Side-chain changes in a minibinder against a DUF2442 protein

A tryptophan sits just past the end of a short strand in the binding site of the target, a DUF2442 domain-containing protein from Cyanobacteriota. The site also takes in an isoleucine-rich helix and several loops. All structures here are computed models, so every effect on binding is a prediction and not a measurement.

Target sequence: MKRVTSYQALWRPQESKGHFWFTYYDGDRQRTEDLDAKSFRIILEILDTNKPIFADHTTSAVAVHWPDCDINTGAWA

Starting binder, 86 residues: DNLSKVKMTRYEKDGNTIYRFESDRFLAGIEASVDPDDNGNPLYTVLAYREDPKKGRQHRAVYLTKTEKEADAALDELKAQFLNAQ

At the start, the binder meets the target mainly through its strands 4 and 5 and helix 1. Each round changes binder residues in the incumbent, the best design so far, and is compared with it.

Round 1 makes R60->L/L64->F in strand 5, and the pair is predicted to be tolerated. Leucine rests against target W66, as arginine does. F64 settles on target S39 and I43, where L64 only grazes the surface. Binder Q81 meanwhile loses target W76, so gains and losses may cancel. The incumbent stays.

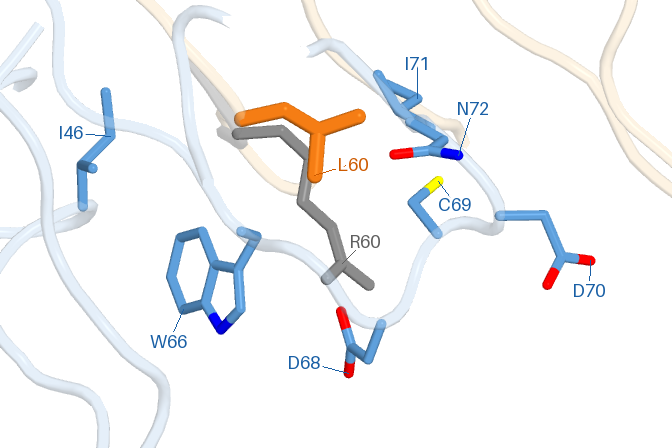
R60->L near target I46, W66, D68 and C69, with the old side chain gray, the new one orange and target residues blue. Each close-up shows one of several predicted models, with close polar atoms joined by dashes; some don't hold up in repeat predictions, and the text doesn't count them.

Round 2 tries L43->K in strand 4, and predicted affinity is higher. Leucine has no stable partner on the target, whereas lysine forms a salt bridge with target D36. Placing a positive charge by this acidic loop residue likely explains the gain. K43 is carried forward.

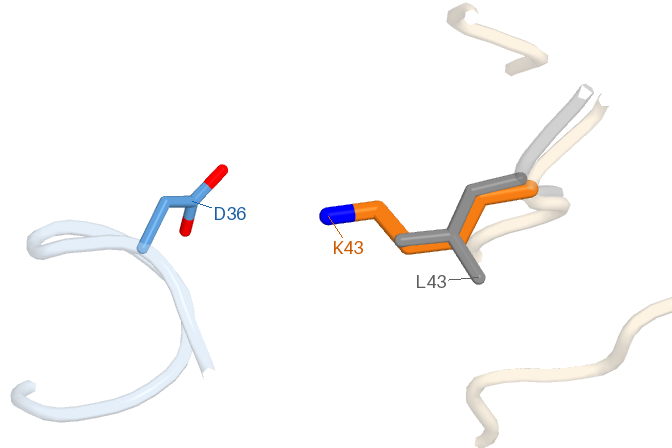
L43->K beside target D36.

In round 3, Y63->H in strand 5 leaves predicted affinity about level. Tyrosine touches target M1, A63 and W76, while the smaller histidine lies on target A61. The binder shifts, pairing its D35 with target K38 and bringing its L64 onto target S39, which may compensate. Y63 remains.

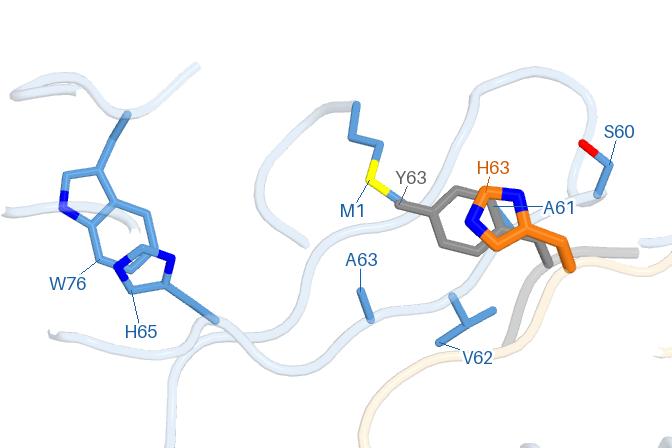
Y63->H among target M1, A61, A63 and W76.

Round 4 brings V62->F/F82->L, with little predicted effect. In strand 5, F62 keeps target I42 and I43, trades target I46 for S39, and forms a backbone hydrogen bond with target V62. In the helix, L82 reaches target W66, where the incumbent's F82 has no lasting contact. The added contacts yield no evident benefit, and neither change is kept.

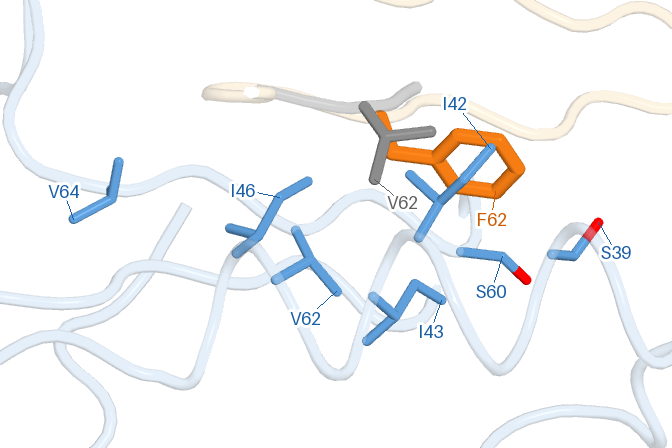
V62->F with target S39, I42, I43, I46 and V62.

Q81->A, in round 5, is predicted to be tolerated. This helix position moves from target W76 to target I71, suggesting that the glutamine's contact with the tryptophan is replaceable. The incumbent stands.

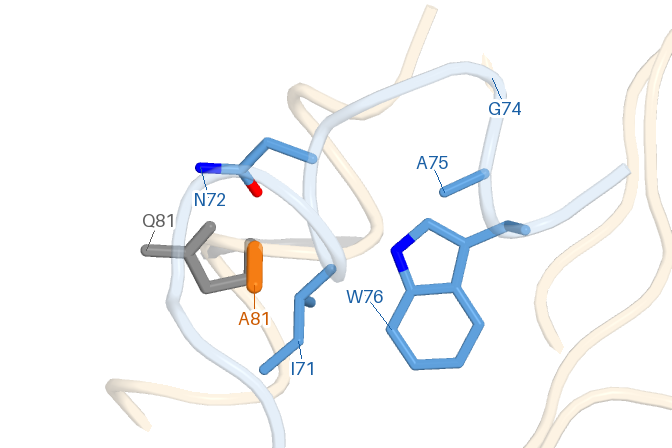
Q81->A near target I71, A75 and W76.

Round 6 puts E70->W in the helix, and predicted affinity is lower. Glutamate makes no consistent target contact, and tryptophan leans on target T59. That contact does not explain the loss. E70 stays.

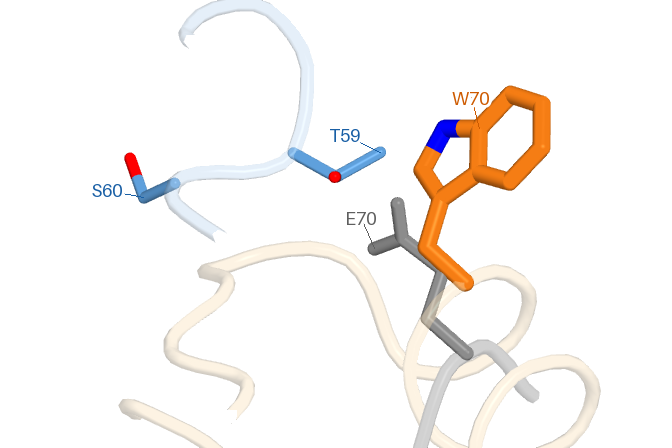
E70->W beside target T59 and S60.

Round 7 combines H59->K/Q81->P, which is predicted to be advantageous. In strand 5, lysine lies along target I42, E45 and I46 as histidine does, but replaces hydrogen bonding to E45 with a salt bridge. Position 81 leaves target W76 for P67. The binder repositions: its D35, A48 and L64 engage target K38, W66 and S39 respectively, while its L47 loses target I42. Lysine's hydrocarbon stem and charged tip plausibly suit this oily patch beside an acid, though the credit cannot be divided. Both changes join the incumbent.

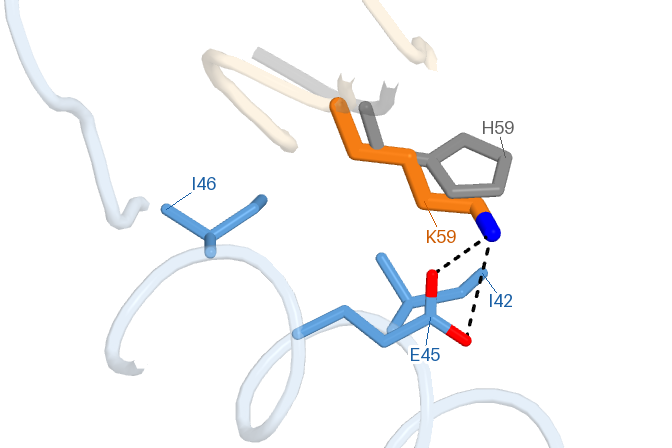
H59->K with target I42, E45 and I46.

With E77->K in round 8, predicted affinity is essentially unchanged. This helix glutamate has no regular partner in the incumbent, and lysine only brushes the target's terminal A77. The position seems too peripheral for charge to matter, and the change is dropped.

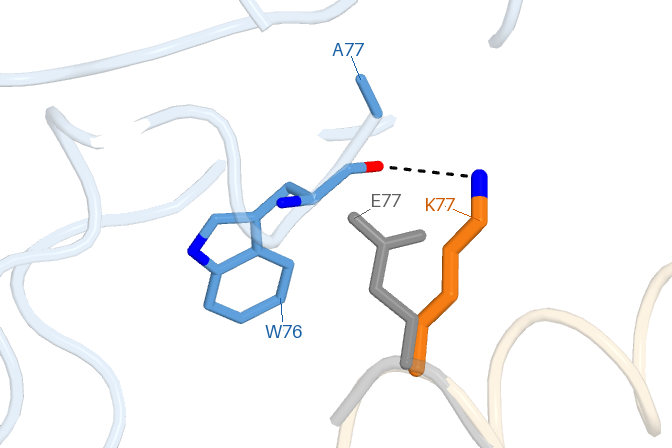
E77->K near target W76 and A77.

Round 9 makes A28->G in strand 3, and the prediction is neutral. Alanine's faint contact with target W66 disappears and the binder shifts, so the methyl group apparently adds little. A28 is retained.

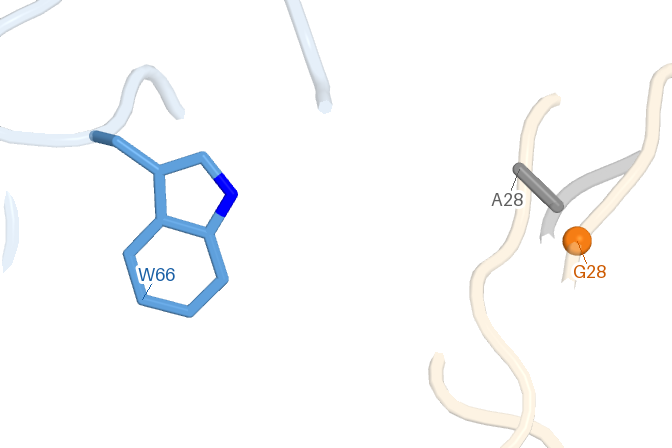
A28->G beside target W66.

Round 10 pairs R60->L/Y63->F and gives higher predicted affinity. Leucine gives up arginine's salt bridge to target D68, keeps the backbone hydrogen bond to target V64, and extends its packing from target W66 to V64 and C69. F63 covers target M1, T59 and A61, just as tyrosine does. In the binder helix, P81 gains target W66, P81 and F82 leave target P67, and L78 loses a backbone hydrogen bond to target W66.

A more hydrophobic strand may fit this surface better. However, R60->L brings no gain in round 1, so the benefit could come from F63, the altered background or the combination. Both changes are carried forward.

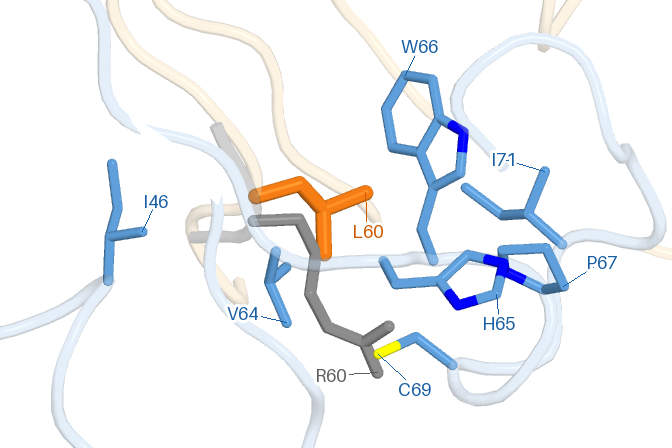
R60->L among target V64, W66, P67 and C69.

In round 11, R50->F/P81->I is predicted to be damaging. Position 50 in strand 4 exchanges a glancing contact with target D70 for equally light ones with target I71 and W76. Isoleucine keeps proline's contact with target W66 but not W76, and binder S33 loses its hydrogen bond to target K38. Either the lost charge or the reduced packing could be responsible. The incumbent holds.

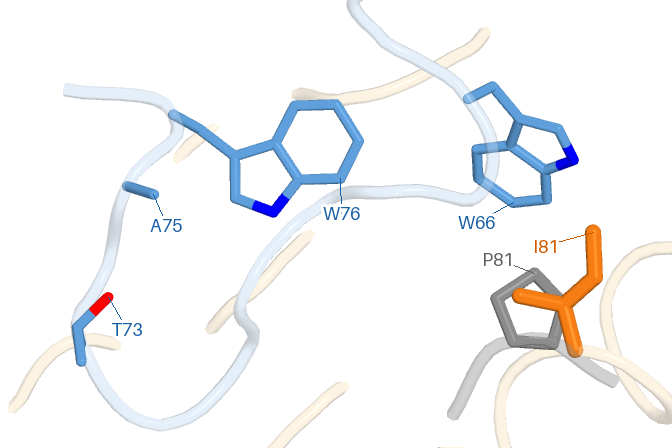
P81->I with target W66, T73 and W76.

Round 12 tests A61->V/F63->N in strand 5, and predicted affinity is far lower. Valine stays on target A63 but exchanges target W76 for W66. Asparagine keeps target A61 and loses M1 and T59. Binder K59 and P81 also come off target I42 and W66, respectively. Removing the ring may be costly, but histidine is tolerated with similarly reduced contact in round 3, so crowding by valine is also plausible. Neither is kept.

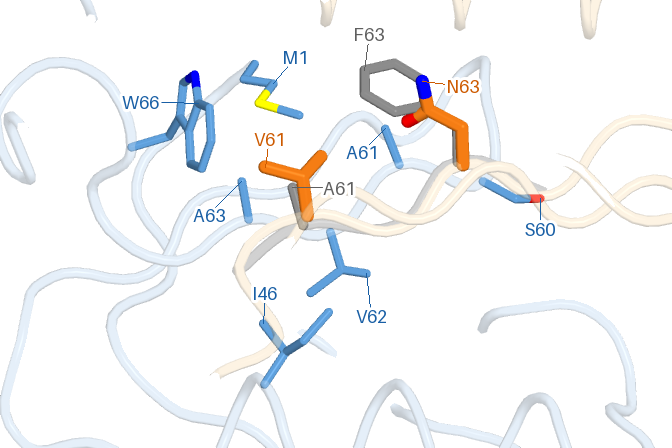
A61->V/F63->N near target M1, A61, A63 and W66.

L78->K, the helix change in round 13, is predicted to be severely damaging. Both side chains lie against target W76, but lysine probably brings its charge into a sheltered, nonpolar spot. Binder F63 loses target M1 and binder P81 loses target W66, although binder R50 gains that tryptophan. L78 stays.

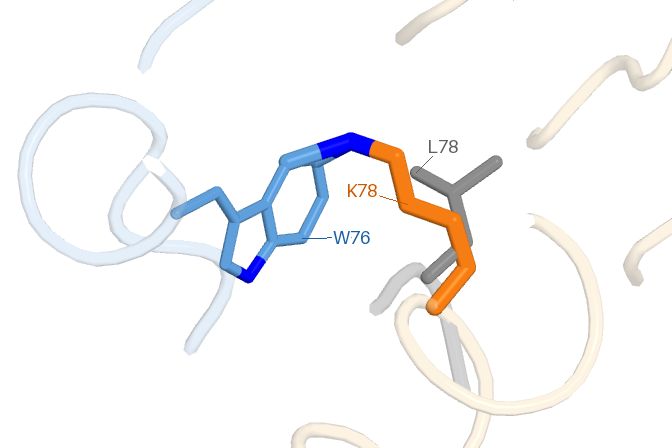
L78->K beside target W76.

Round 14 makes L60->V/P81->Y, and predicted affinity falls. The shorter valine preserves the backbone bond to target V64 and the contact with W66, but no longer nestles against target V64 and C69. Tyrosine sits on target I71 in place of W66 and W76. Both changes thin the packing around the tryptophans, a likely cause, and both are discarded.

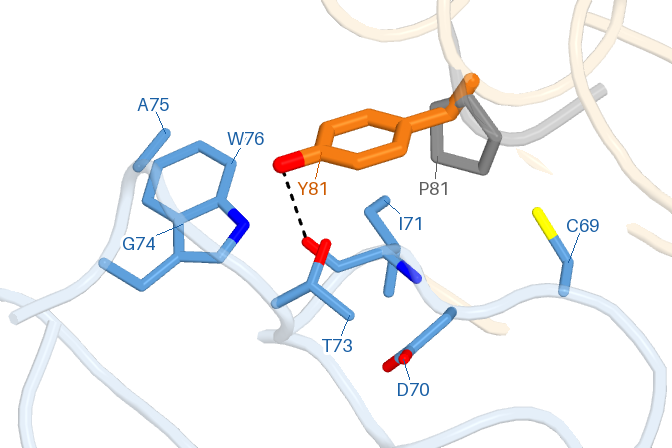
P81->Y among target C69, I71, T73 and W76.

For A28->F in round 15, predicted affinity is lower. The incumbent's alanine has no persistent target contact, while phenylalanine reaches target W66. The binder moves, its F26 gaining target I71 as its S33 loses target K38 and its L60 loses packing on target V64. Since glycine is tolerated here, excess bulk is the probable problem. The incumbent is unchanged.

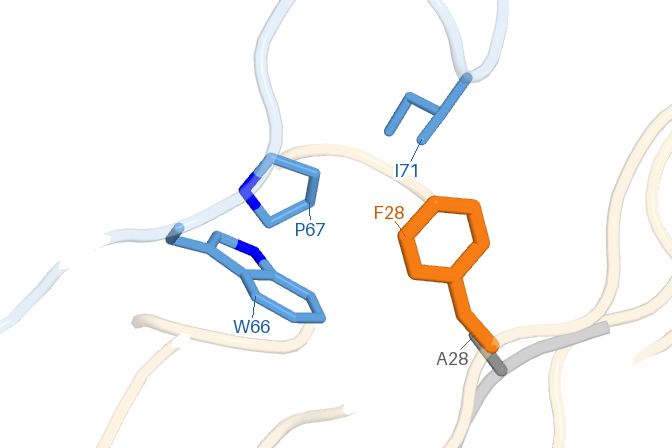
A28->F with target W66, P67 and I71.

Round 16 tries R50->F/F82->V, and predicted affinity is much lower. Arginine's slight contact with target D70 goes, as does F82's packing against target W66 and I71. The binder shifts, and neither new residue finds a steady partner. The drop exceeds that of round 11, which shares R50->F, hinting at a role for the ring at 82 without isolating it. The pair is set aside.

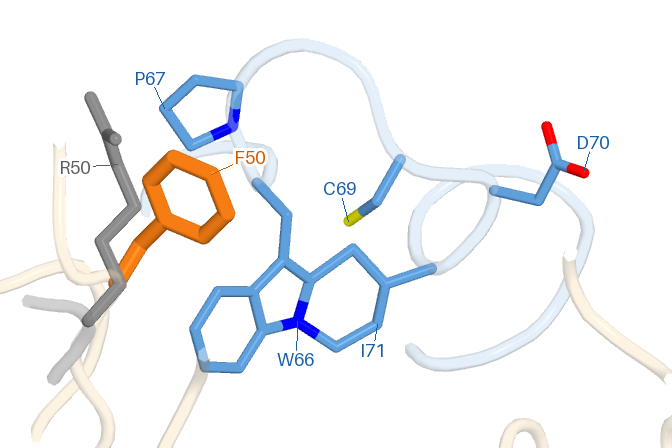
R50->F near target W66, D70 and I71.

In round 17, K43->L/L64->F is predicted to be damaging. Leucine merely skims target S39, and the salt bridge to target D36 is gone. F64 keeps target S39 and adds packing on I43 and S60, but lacks L64's backbone bond to target S60. Binder S33 and P81 lose target K38 and W66, respectively. Rounds 1 and 2 make the missing lysine the likelier cause. K43 and L64 remain.

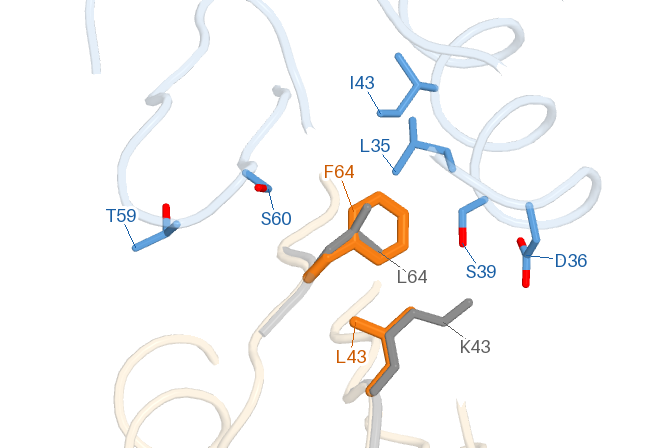
K43->L/L64->F with target D36, S39, I43 and S60.

Round 18 introduces F63->W/P81->T and yields lower predicted affinity. Tryptophan keeps target M1 but swaps target T59 and A61 for A63 and W76. Threonine leaves the target's W66 and W76 and only grazes its loop from I71 to T73. Binder L60 loses packing on target V64, and binder L64 loses its backbone bond to target S60. The larger ring may disturb the strand pairing, though T81 could also be responsible. Neither is adopted.

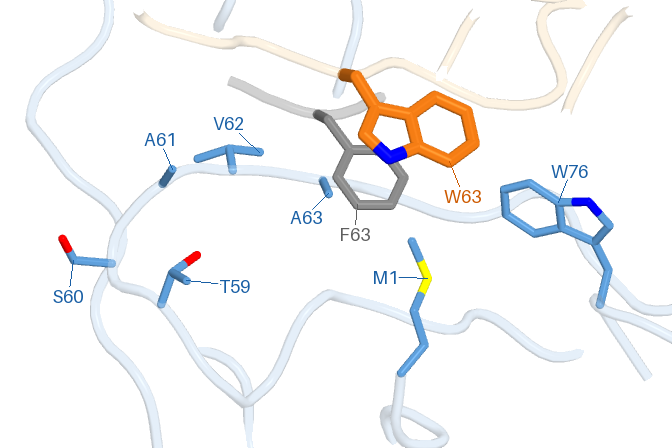
F63->W among target M1, T59, A61, A63 and W76.

The best design overall is the incumbent from round 10, carrying L43->K/H59->K/R60->L/Y63->F/Q81->P. Its predicted affinity is far higher than that of the start, and its interface is modeled with confidence.

Final binder: DNLSKVKMTRYEKDGNTIYRFESDRFLAGIEASVDPDDNGNPKYTVLAYREDPKKGRQKLAVFLTKTEKEADAALDELKAPFLNAQ

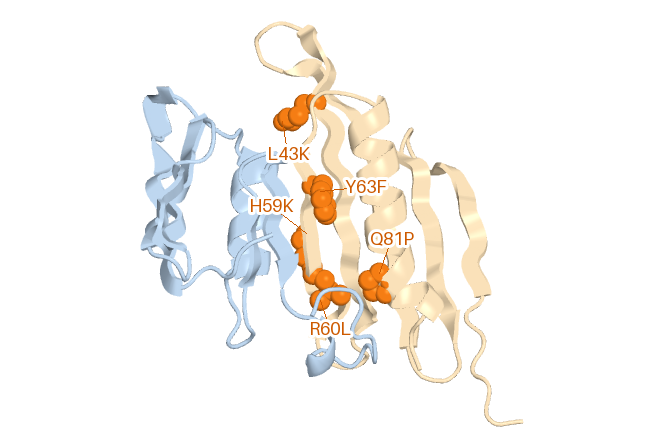
The final complex, with the target pale blue, the binder pale orange and side chains that differ from the start as orange spheres.

The predictions favor a binder strand whose positions 60, 62 and 64 pair by backbone hydrogen bonds with target V64, V62 and S60. Its preferred side chains are nonpolar: leucine at 60, a small alanine at 61 and phenylalanine at 63, although evidence for these comes from paired changes. Valine at 62 and leucine at 64 suffice against the target helix. On the binder helix, the models favor L78, P81 and F82 covering target W76, W66 and I71, with the most direct support for keeping 78 hydrophobic.

Around this core, they favor complementary charges: lysine at 43 for target D36 and, less certainly, at 59 for target E45. Binder D35, D38 and K66 also pair with target K38, K17 and E33, but are untested. The predictions argue against lysine at 78 and large aromatics at 28 or 70. From paired changes, they also caution against shrinking 60 or 82, enlarging 61, placing asparagine or tryptophan at 63, and replacing R50 or P81.